Student: The target is the tellurite resistance protein TerB from Aquisphaera: MGFFNALKRVLTHEGRKEADDDATRRIRDLWGLDEEEPGASPSATVGADASAYDRSQWQKRLQRIVDELPESRPRWADLMQDAHALHLEPAWLHERHLEALALLVRRAVADRVFSEQEHRRIDLARDLMNIPEEEAVKVLHDIVAEAEAVFGAPIKDEG

The starting minibinder is: NKYRRFIKELEKFVDGSAFAPRLKRRLRRLLRRFRRILDEIPPDRYRLFMRWFYRELRLEFAGEDDRPLRKLKRILRDFLRRQ

Here is the predicted structure of the unmutated complex.
């Protein structure tokens, strides 16, 4: 609910004033753009029961389910049941969720238009993944700013 | 221009490599979209766009462990470092 208002603020005139401040900063790579592979850090805490293979397979399921929202919504419960059965750590899960959200946002703005359908998919994904509004707004803000720099024009909000 | 040639070379690499068929289809779709975007932006934004492309590719194929895919990521990273 509040996320939609925050999203619209990011895409409006007032939100773009805040984006100017962020656009002058060097971008910290929130979604693993440092020179290391995503999920490749061996020092990341690994649950005692989960193998690298199990993590990889679960991560692929997460991505597929998120890509197919809203129709895939019924598969979410099984996905999370498996995460619990594998003892996947909350911090590791949170990072995978932020990566999935980032990918949805990048796809949503890639054609320079942020549609109502993409608004709904992103909101549903955020809700399912329990991403706090502040973190989701930052992900959206940073990606929109990058997209606007690439395209040289504002992203059109059709939500 | 070197960016447009590079994207075409990536397409040839994908077509000529032994990717799993599902990965190959996803990569082709991604590359076609990025080539289209490259045709729509002026040259002074190509470096930013290639960084965008790299970031999206890393996220799109996070968790995939495929030998030609690792090579593709390395080729793209090396290109970006030269820019």
């Amino acid at each position: 609910m509040g996320f939609f208002n925050a999203l619209k603020r990011v895409l409006t005139h007032e939100g773009r004033k805040e984006a100017d401040d962020d656009a002058t900063r060097r971008i910290r790579d929130l979604w693993g753009l440092d020179e290391e592979e995503p999920g490749a850090s061996p020092s990341a805490t690994v649950g005692a029961d989960a193998s690298a293979y199990d993590r990889s397979q679960w991560q692929k399921r997460l991505q597929r389910i998120v890509d197919e929202l809203p129709e895939s919504r019924p598969r979410w419960a099984d996905l999370m049941q498996d995460a619990h059965a594998l003892h996947l750590e909350p911090a590791w899960l949170h990072e995978r969720h932020l990566e999935a959200l980032a990918l949805l946002v990048r796809r949503a703005v890639a054609d320079r238009v942020f549609s109502e359908q993409e608004h709904r998919r992103i909101d549903l994904a955020r809700d399912l993944m329990n991403i706090p509004e502040e973190e989701a707004v930052k992900v959206l803000h940073d990606i929109v700013a990058e997209a606007e720099a690439v395209f040289g024009a504002p992203i059109k909000d059709e939500g | 221009n070197k960016y447009r040639r590079f994207i075409k070379e990536l397409e040839k690499f994908v077509d000529g490599s032994a990717f799993a068929p599902r990965l190959k289809r996803r990569l082709r779709r991604l590359l076609r979209r990025f080539r289209r975007i490259l045709d729509e932006i002026p040259p002074d934004r190509y470096r930013l766009f290639m960084r965008w492309f790299y970031r999206e590719l890393r996220l799109e194929f996070a968790g995939e462990d495929d030998r030609p895919l690792r090579k593709l990521k390395r080729i793209l990273r090396d290109f970006l470092r030269r820019q």

Tutor: All structures and outcomes here come from a prediction model rather than measurement, and real binding may differ.

Student: What does Arg55→Ser do, in the binder's third helix?

Tutor: It is predicted to weaken binding. Arginine lies against the target's Arg106, despite their like charges, and forms a salt bridge with Glu146. Serine only grazes Arg106, so the lost bridge and packing may explain the drop. The starting design remains our template, the best so far.

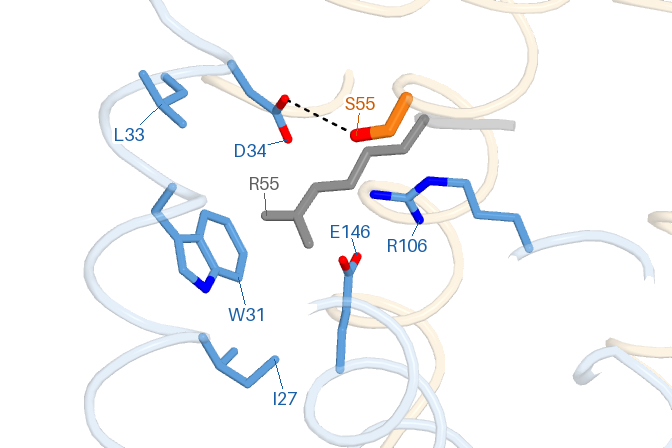
Arg55→Ser near the target's Trp31, Arg106 and Glu146, with the old side chain gray, the new one orange and target residues blue. The close-ups each come from a single predicted structure, whose polar contacts are dashed; the discussion ignores those that don't recur across predictions.

Student: And Lys73→Ile, in the fourth helix?

Tutor: Computed binding falls sharply, and the binder has no reliable placement. The lysine only brushes the target's Glu37, which hardly explains so large an effect. The template stays.

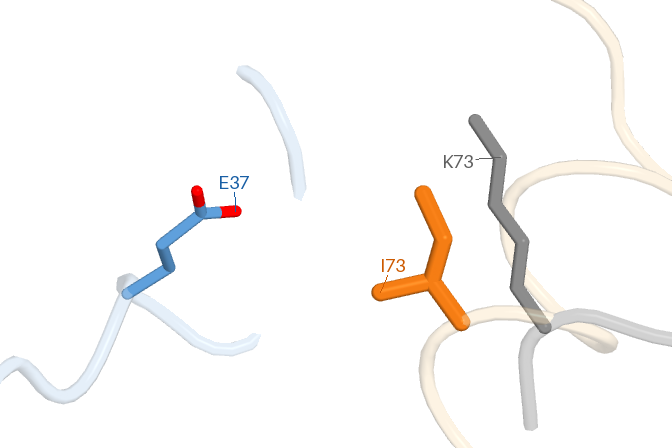
Lys73→Ile beside the target's Glu37.

Student: What about Trp52→Phe + Glu56→Trp, both in the third helix?

Tutor: This candidate comes out ahead in the prediction and becomes the template. Phe52 keeps tryptophan's packing against the target's Arg106, Val109, Glu146 and Ala147, giving up Ile143. Glu56 made only glancing contacts, whereas Trp56 rests on the target's Arg107 and Ala110. The binder also shifts, and its Arg33 gains a salt bridge to Asp111. A broad ring covering that helical surface plausibly helps, but neither mutation can be credited alone.

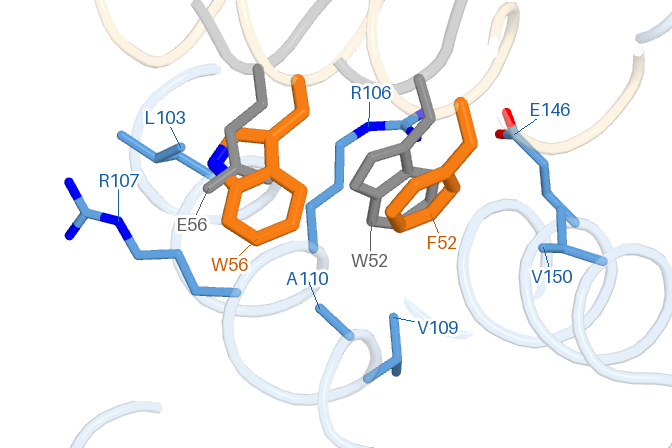
Trp52→Phe + Glu56→Trp among the target's Arg106, Arg107, Val109, Ala110 and Glu146.

Student: How does Arg26→Thr + Arg77→Leu fare?

Tutor: It is strongly disfavored by the calculation, with no trustworthy binding position, so both arginines stay. Arg26, in the second helix, sits near the target's similarly charged Arg107, and Arg77, in the fourth, skims Trp31. Neither contact accounts for the loss.

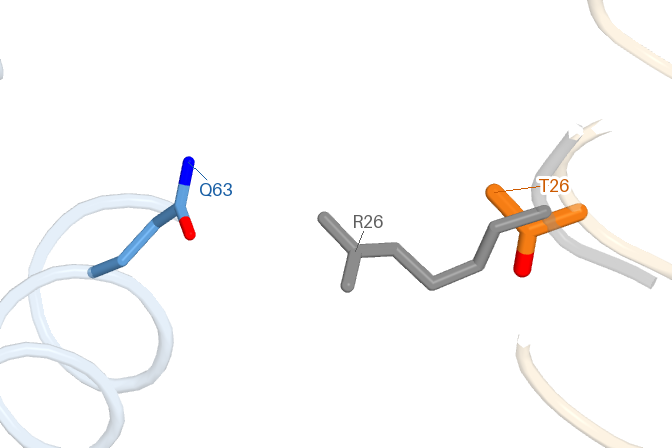
Arg26→Thr near the target's Gln63, with the candidate laid onto the template's pose.

Student: And Leu69→Ile, in the fourth helix?

Tutor: Predicted affinity is much lower, and the docking becomes uncertain. Leu69 has no consistent contact with the target. Isoleucine branches closer to the backbone and might disturb the binder's own packing, but that is a guess. We keep leucine.

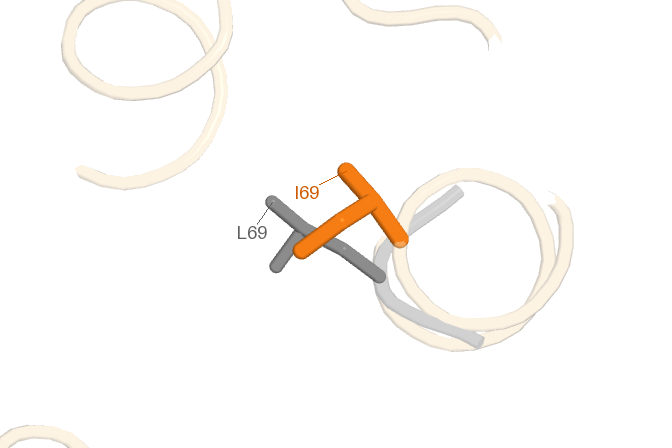
Leu69→Ile laid onto the template's pose, with no target residue close enough to show.

Student: What happens with Leu48→Ala, in the third helix?

Tutor: Computed binding goes up, making this the template. Leucine leans on the target's Ala149, while alanine just reaches Val150. Reduced contact doesn't itself explain a gain, though a small, helix-friendly residue may sit more easily against the end of that target helix.

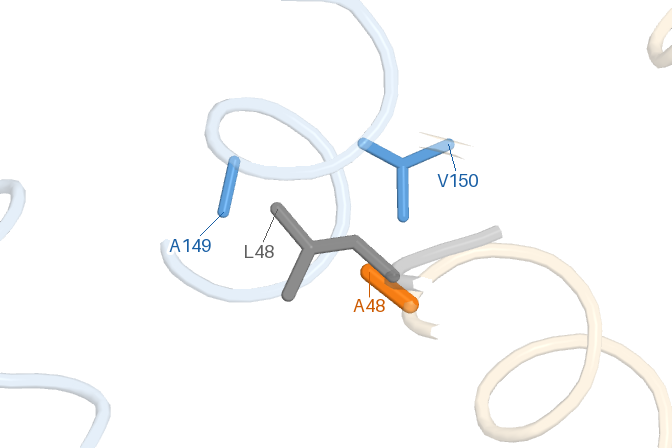
Leu48→Ala beside the target's Ala149 and Val150.

Student: What about Phe49→Leu + Gly63→Gln?

Tutor: The pair falls far behind in the prediction and is dropped. Leu49 meets the target's Val150 as phenylalanine did. In the loop after the third helix, Gly63's backbone hydrogen bond to the target's Ser56 disappears, and glutamine only grazes Gln59. The binder shifts, and its Phe52 loses Ala147. Glutamine may be too bulky there, although the two mutations aren't separated.

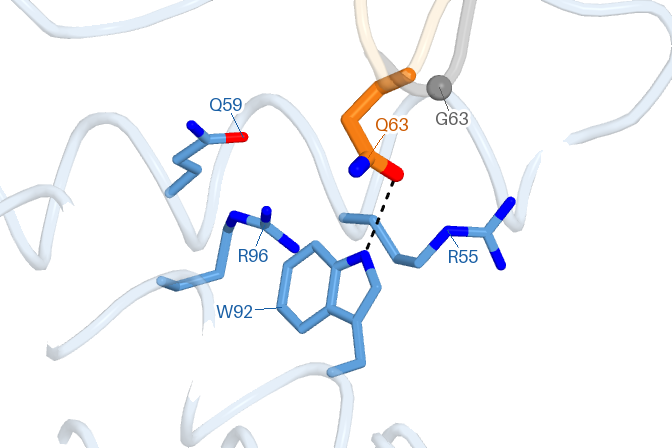
Gly63→Gln near the target's Gln59, Trp92 and Arg96, with the old binder laid onto the new pose.

Student: And Phe49→Ala + Gly63→Ala?

Tutor: That combination is favored by the calculation and becomes the template. Ala49 still touches the target's Val150, and the binder's Ile41 now joins it. Ala63 retains the backbone bond to Ser56 while adding packing against the target's Gln59 and Lys60. A methyl group seems to fill space without displacing the loop, though either mutation could supply the gain.

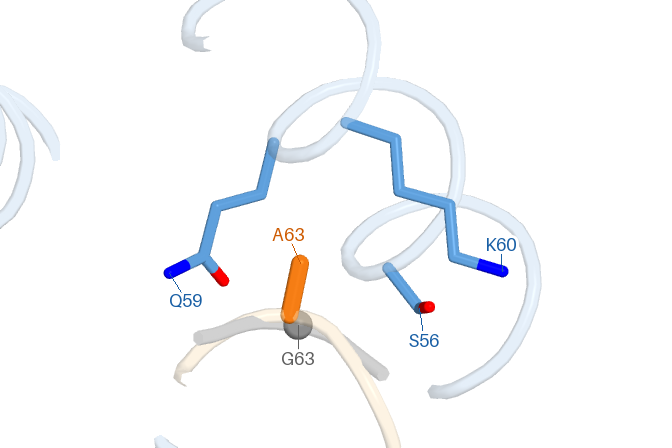
Gly63→Ala beside the target's Ser56, Gln59 and Lys60.

Student: What does Arg4→Leu + Lys73→Ile do?

Tutor: Predicted affinity is about the same, so the template stays. Neither position, in the first and fourth helices, holds a steady target contact before or after. Lys73→Ile was very costly alone in the starting design, so its effect apparently depends on the surrounding sequence.

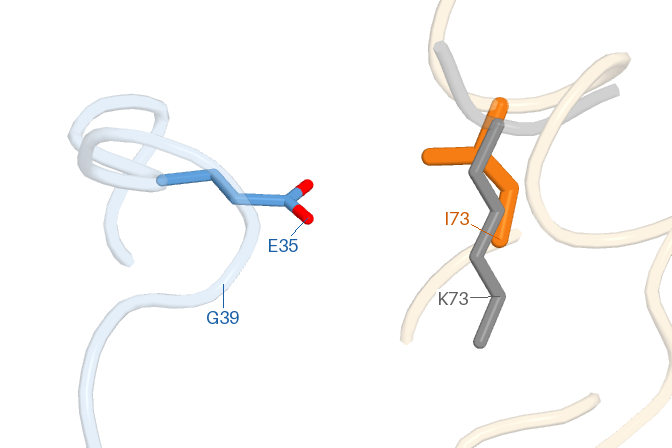
Lys73→Ile near the target's Glu35 and Gly39.

Student: How about Arg55→Trp + Leu80→Val?

Tutor: It is predicted to weaken binding greatly, leaving no dependable pose, and we keep the template. Arg55 now packs against the target's Trp31 and hydrogen-bonds to its backbone, besides pairing with Glu146. Leu80, in the fourth helix, rests on the target's Leu33. Tryptophan cannot form the salt bridge and may crowd the site, while the shorter valine may lose Leu33. Either could be responsible.

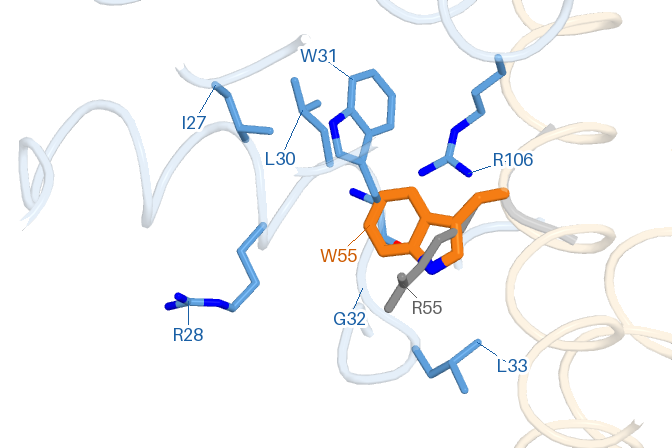
Arg55→Trp near the target's Trp31, Leu33 and Arg106, with the candidate laid onto the template's pose.

Student: And Met50→Leu, in the third helix?

Tutor: Computed binding hardly moves. Neither side chain engages the target consistently, and both are hydrophobic and comfortable in a helix. Methionine stays.

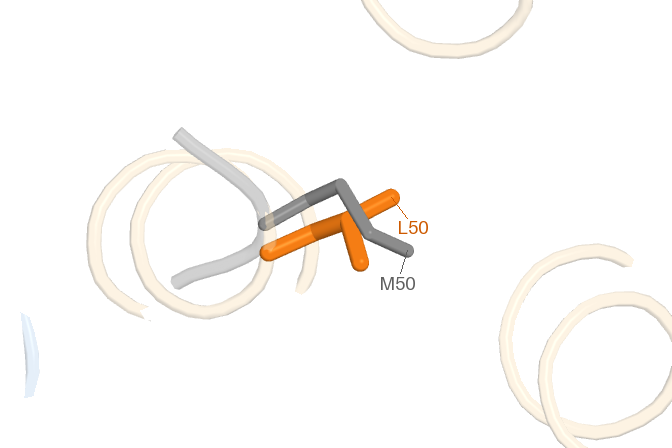
Met50→Leu, with no target residue close enough to show.

Student: What about Arg22→Asp + Arg55→Ser?

Tutor: The prediction puts it roughly level with the template, which we retain. Asp22, in the second helix, removes a positive charge near the target's Arg64 but makes no lasting contact. Ser55 loses the Glu146 salt bridge and the Trp31 contacts. Meanwhile, the binder's Arg45 gains packing on Phe151 and Gly152, and its Phe52 on Val150. Those gains or the reduced repulsion may compensate, so Arg55 looks useful but replaceable.

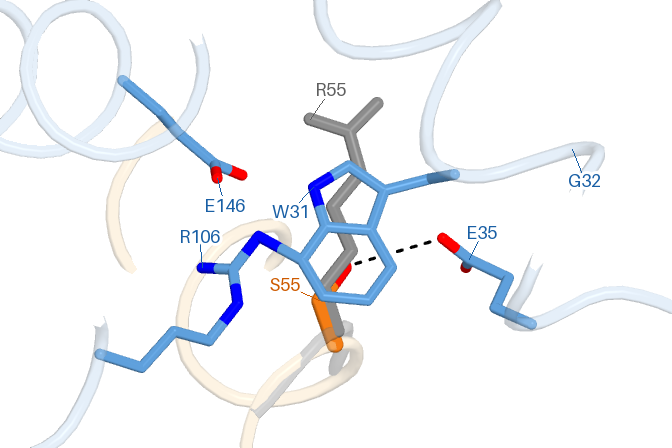
Arg55→Ser near the target's Trp31, Arg106 and Glu146.

Student: How does Leu59→Trp fare, in the third helix?

Tutor: Computed binding goes down steeply. Leucine nestles among the target's Trp31, Glu99, Ala102 and Leu103. Tryptophan keeps only Glu99, and the binder shifts, suggesting that the ring cannot fit this largely hydrophobic recess. The template stays.

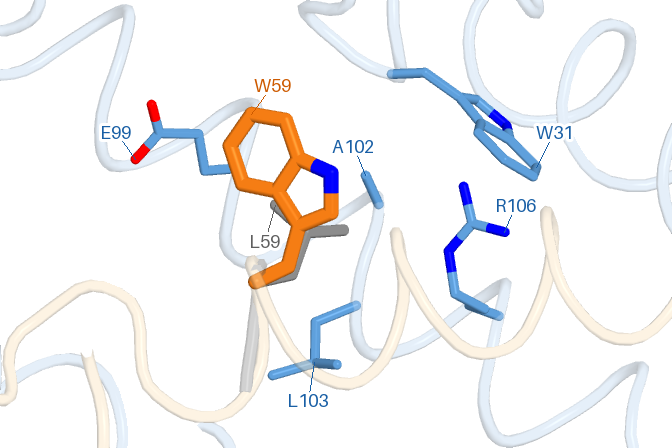
Leu59→Trp among the target's Trp31, Glu99, Ala102 and Leu103.

Student: And Leu59→Phe?

Tutor: Predicted affinity is again far lower. Phenylalanine also keeps the target's Glu99 while losing Trp31, Ala102 and Leu103. Both aromatic residues are hydrophobic, so shape probably matters: leucine's compact branches seem to reach where a flat ring cannot. We keep leucine.

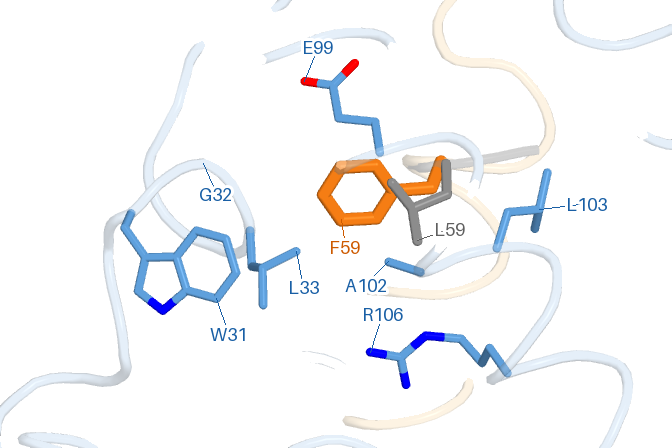
Leu59→Phe among the target's Trp31, Glu99, Ala102 and Leu103.

Student: What happens with Glu40→Met + Glu64→Pro?

Tutor: The calculation shows little difference, and the template stands. Position 40, in the second helix, trades a salt bridge with the target's Arg112 for packing on Phe151. Loop position 64 trades one with Lys60 for packing on Ser56, and the binder's Ala63 loses its hydrogen bond. The new nonpolar contacts may offset the polar ones, or those may contribute little.

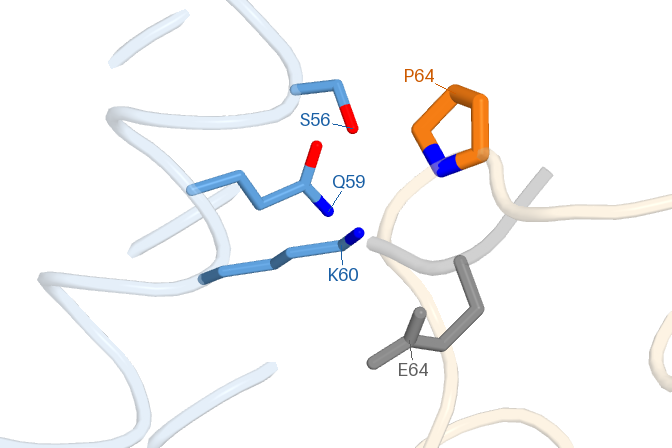
Glu64→Pro beside the target's Ser56, Gln59 and Lys60.

Student: And Phe52→Tyr + Ala63→Thr?

Tutor: It comes out behind in the prediction, so neither is kept. Tyr52 hydrogen-bonds to the backbone of the target's Arg106 and reaches Ile143, but loses Val109 and its own backbone bond to Glu146. Thr63 still packs against Gln59 and Lys60, without the Ser56 bond. The added hydroxyl or threonine's branching may unsettle the fit, but we cannot tell which.

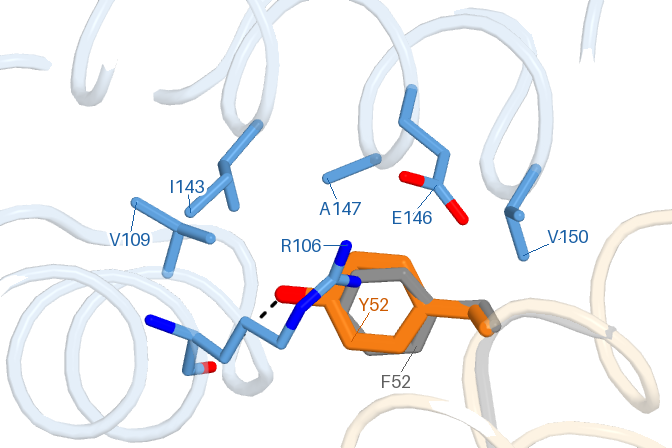
Phe52→Tyr among the target's Arg106, Val109, Ile143 and Glu146, with the old binder laid onto the new pose.

Student: Which design is best overall?

Tutor: The template carrying Leu48→Ala + Phe49→Ala + Trp52→Phe + Glu56→Trp + Gly63→Ala. Its predicted binding is far stronger than the starting design's, and its interface is modelled with confidence: NKYRRFIKELEKFVDGSAFAPRLKRRLRRLLRRFRRILDEIPPDRYRAAMRFFYRWLRLEFAAEDDRPLRKLKRILRDFLRRQ

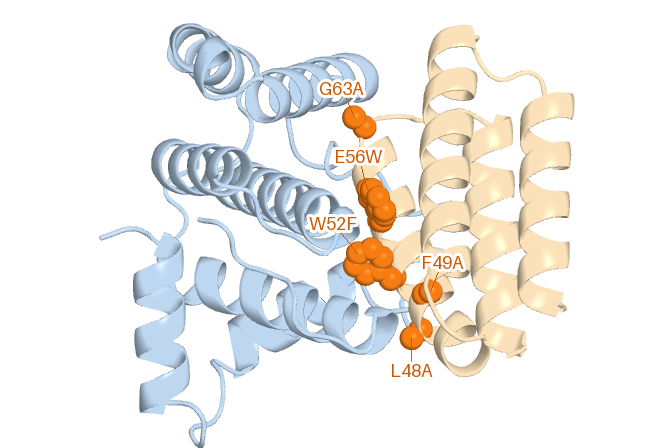
The final complex, with the target pale blue, the binder pale orange and side chains that differ from the start as orange spheres.

Student: So what does this target want from a binder?

Tutor: The predictions favor an interface carried by the binder's third helix. Leu59 fits among the target's Trp31, Ala102 and Leu103, while the aromatic pair Phe52 and Trp56 covers Arg106, Arg107, Val109 and Ala110. Small side chains are favored at binder positions 48 and 49, near the target's Val150, and at 63, beside Ser56, Gln59 and Lys60, although only Ala48 is assessed alone.

Around that core, the binder's Ile37 and Ile41 cover Phe151, and its Arg33, Arg55 and Glu60 pair with the target's Asp111, Glu146 and Arg107. The salt bridges from binder positions 40 and 64 appear exchangeable for nonpolar packing.

The predictions argue most clearly against aromatic rings at 59. From paired mutations, they also caution against tryptophan at 55, tyrosine at 52, and glutamine or threonine at 63. Even positions away from the interface need care, since simply replacing Leu69 with isoleucine sharply lowers computed binding.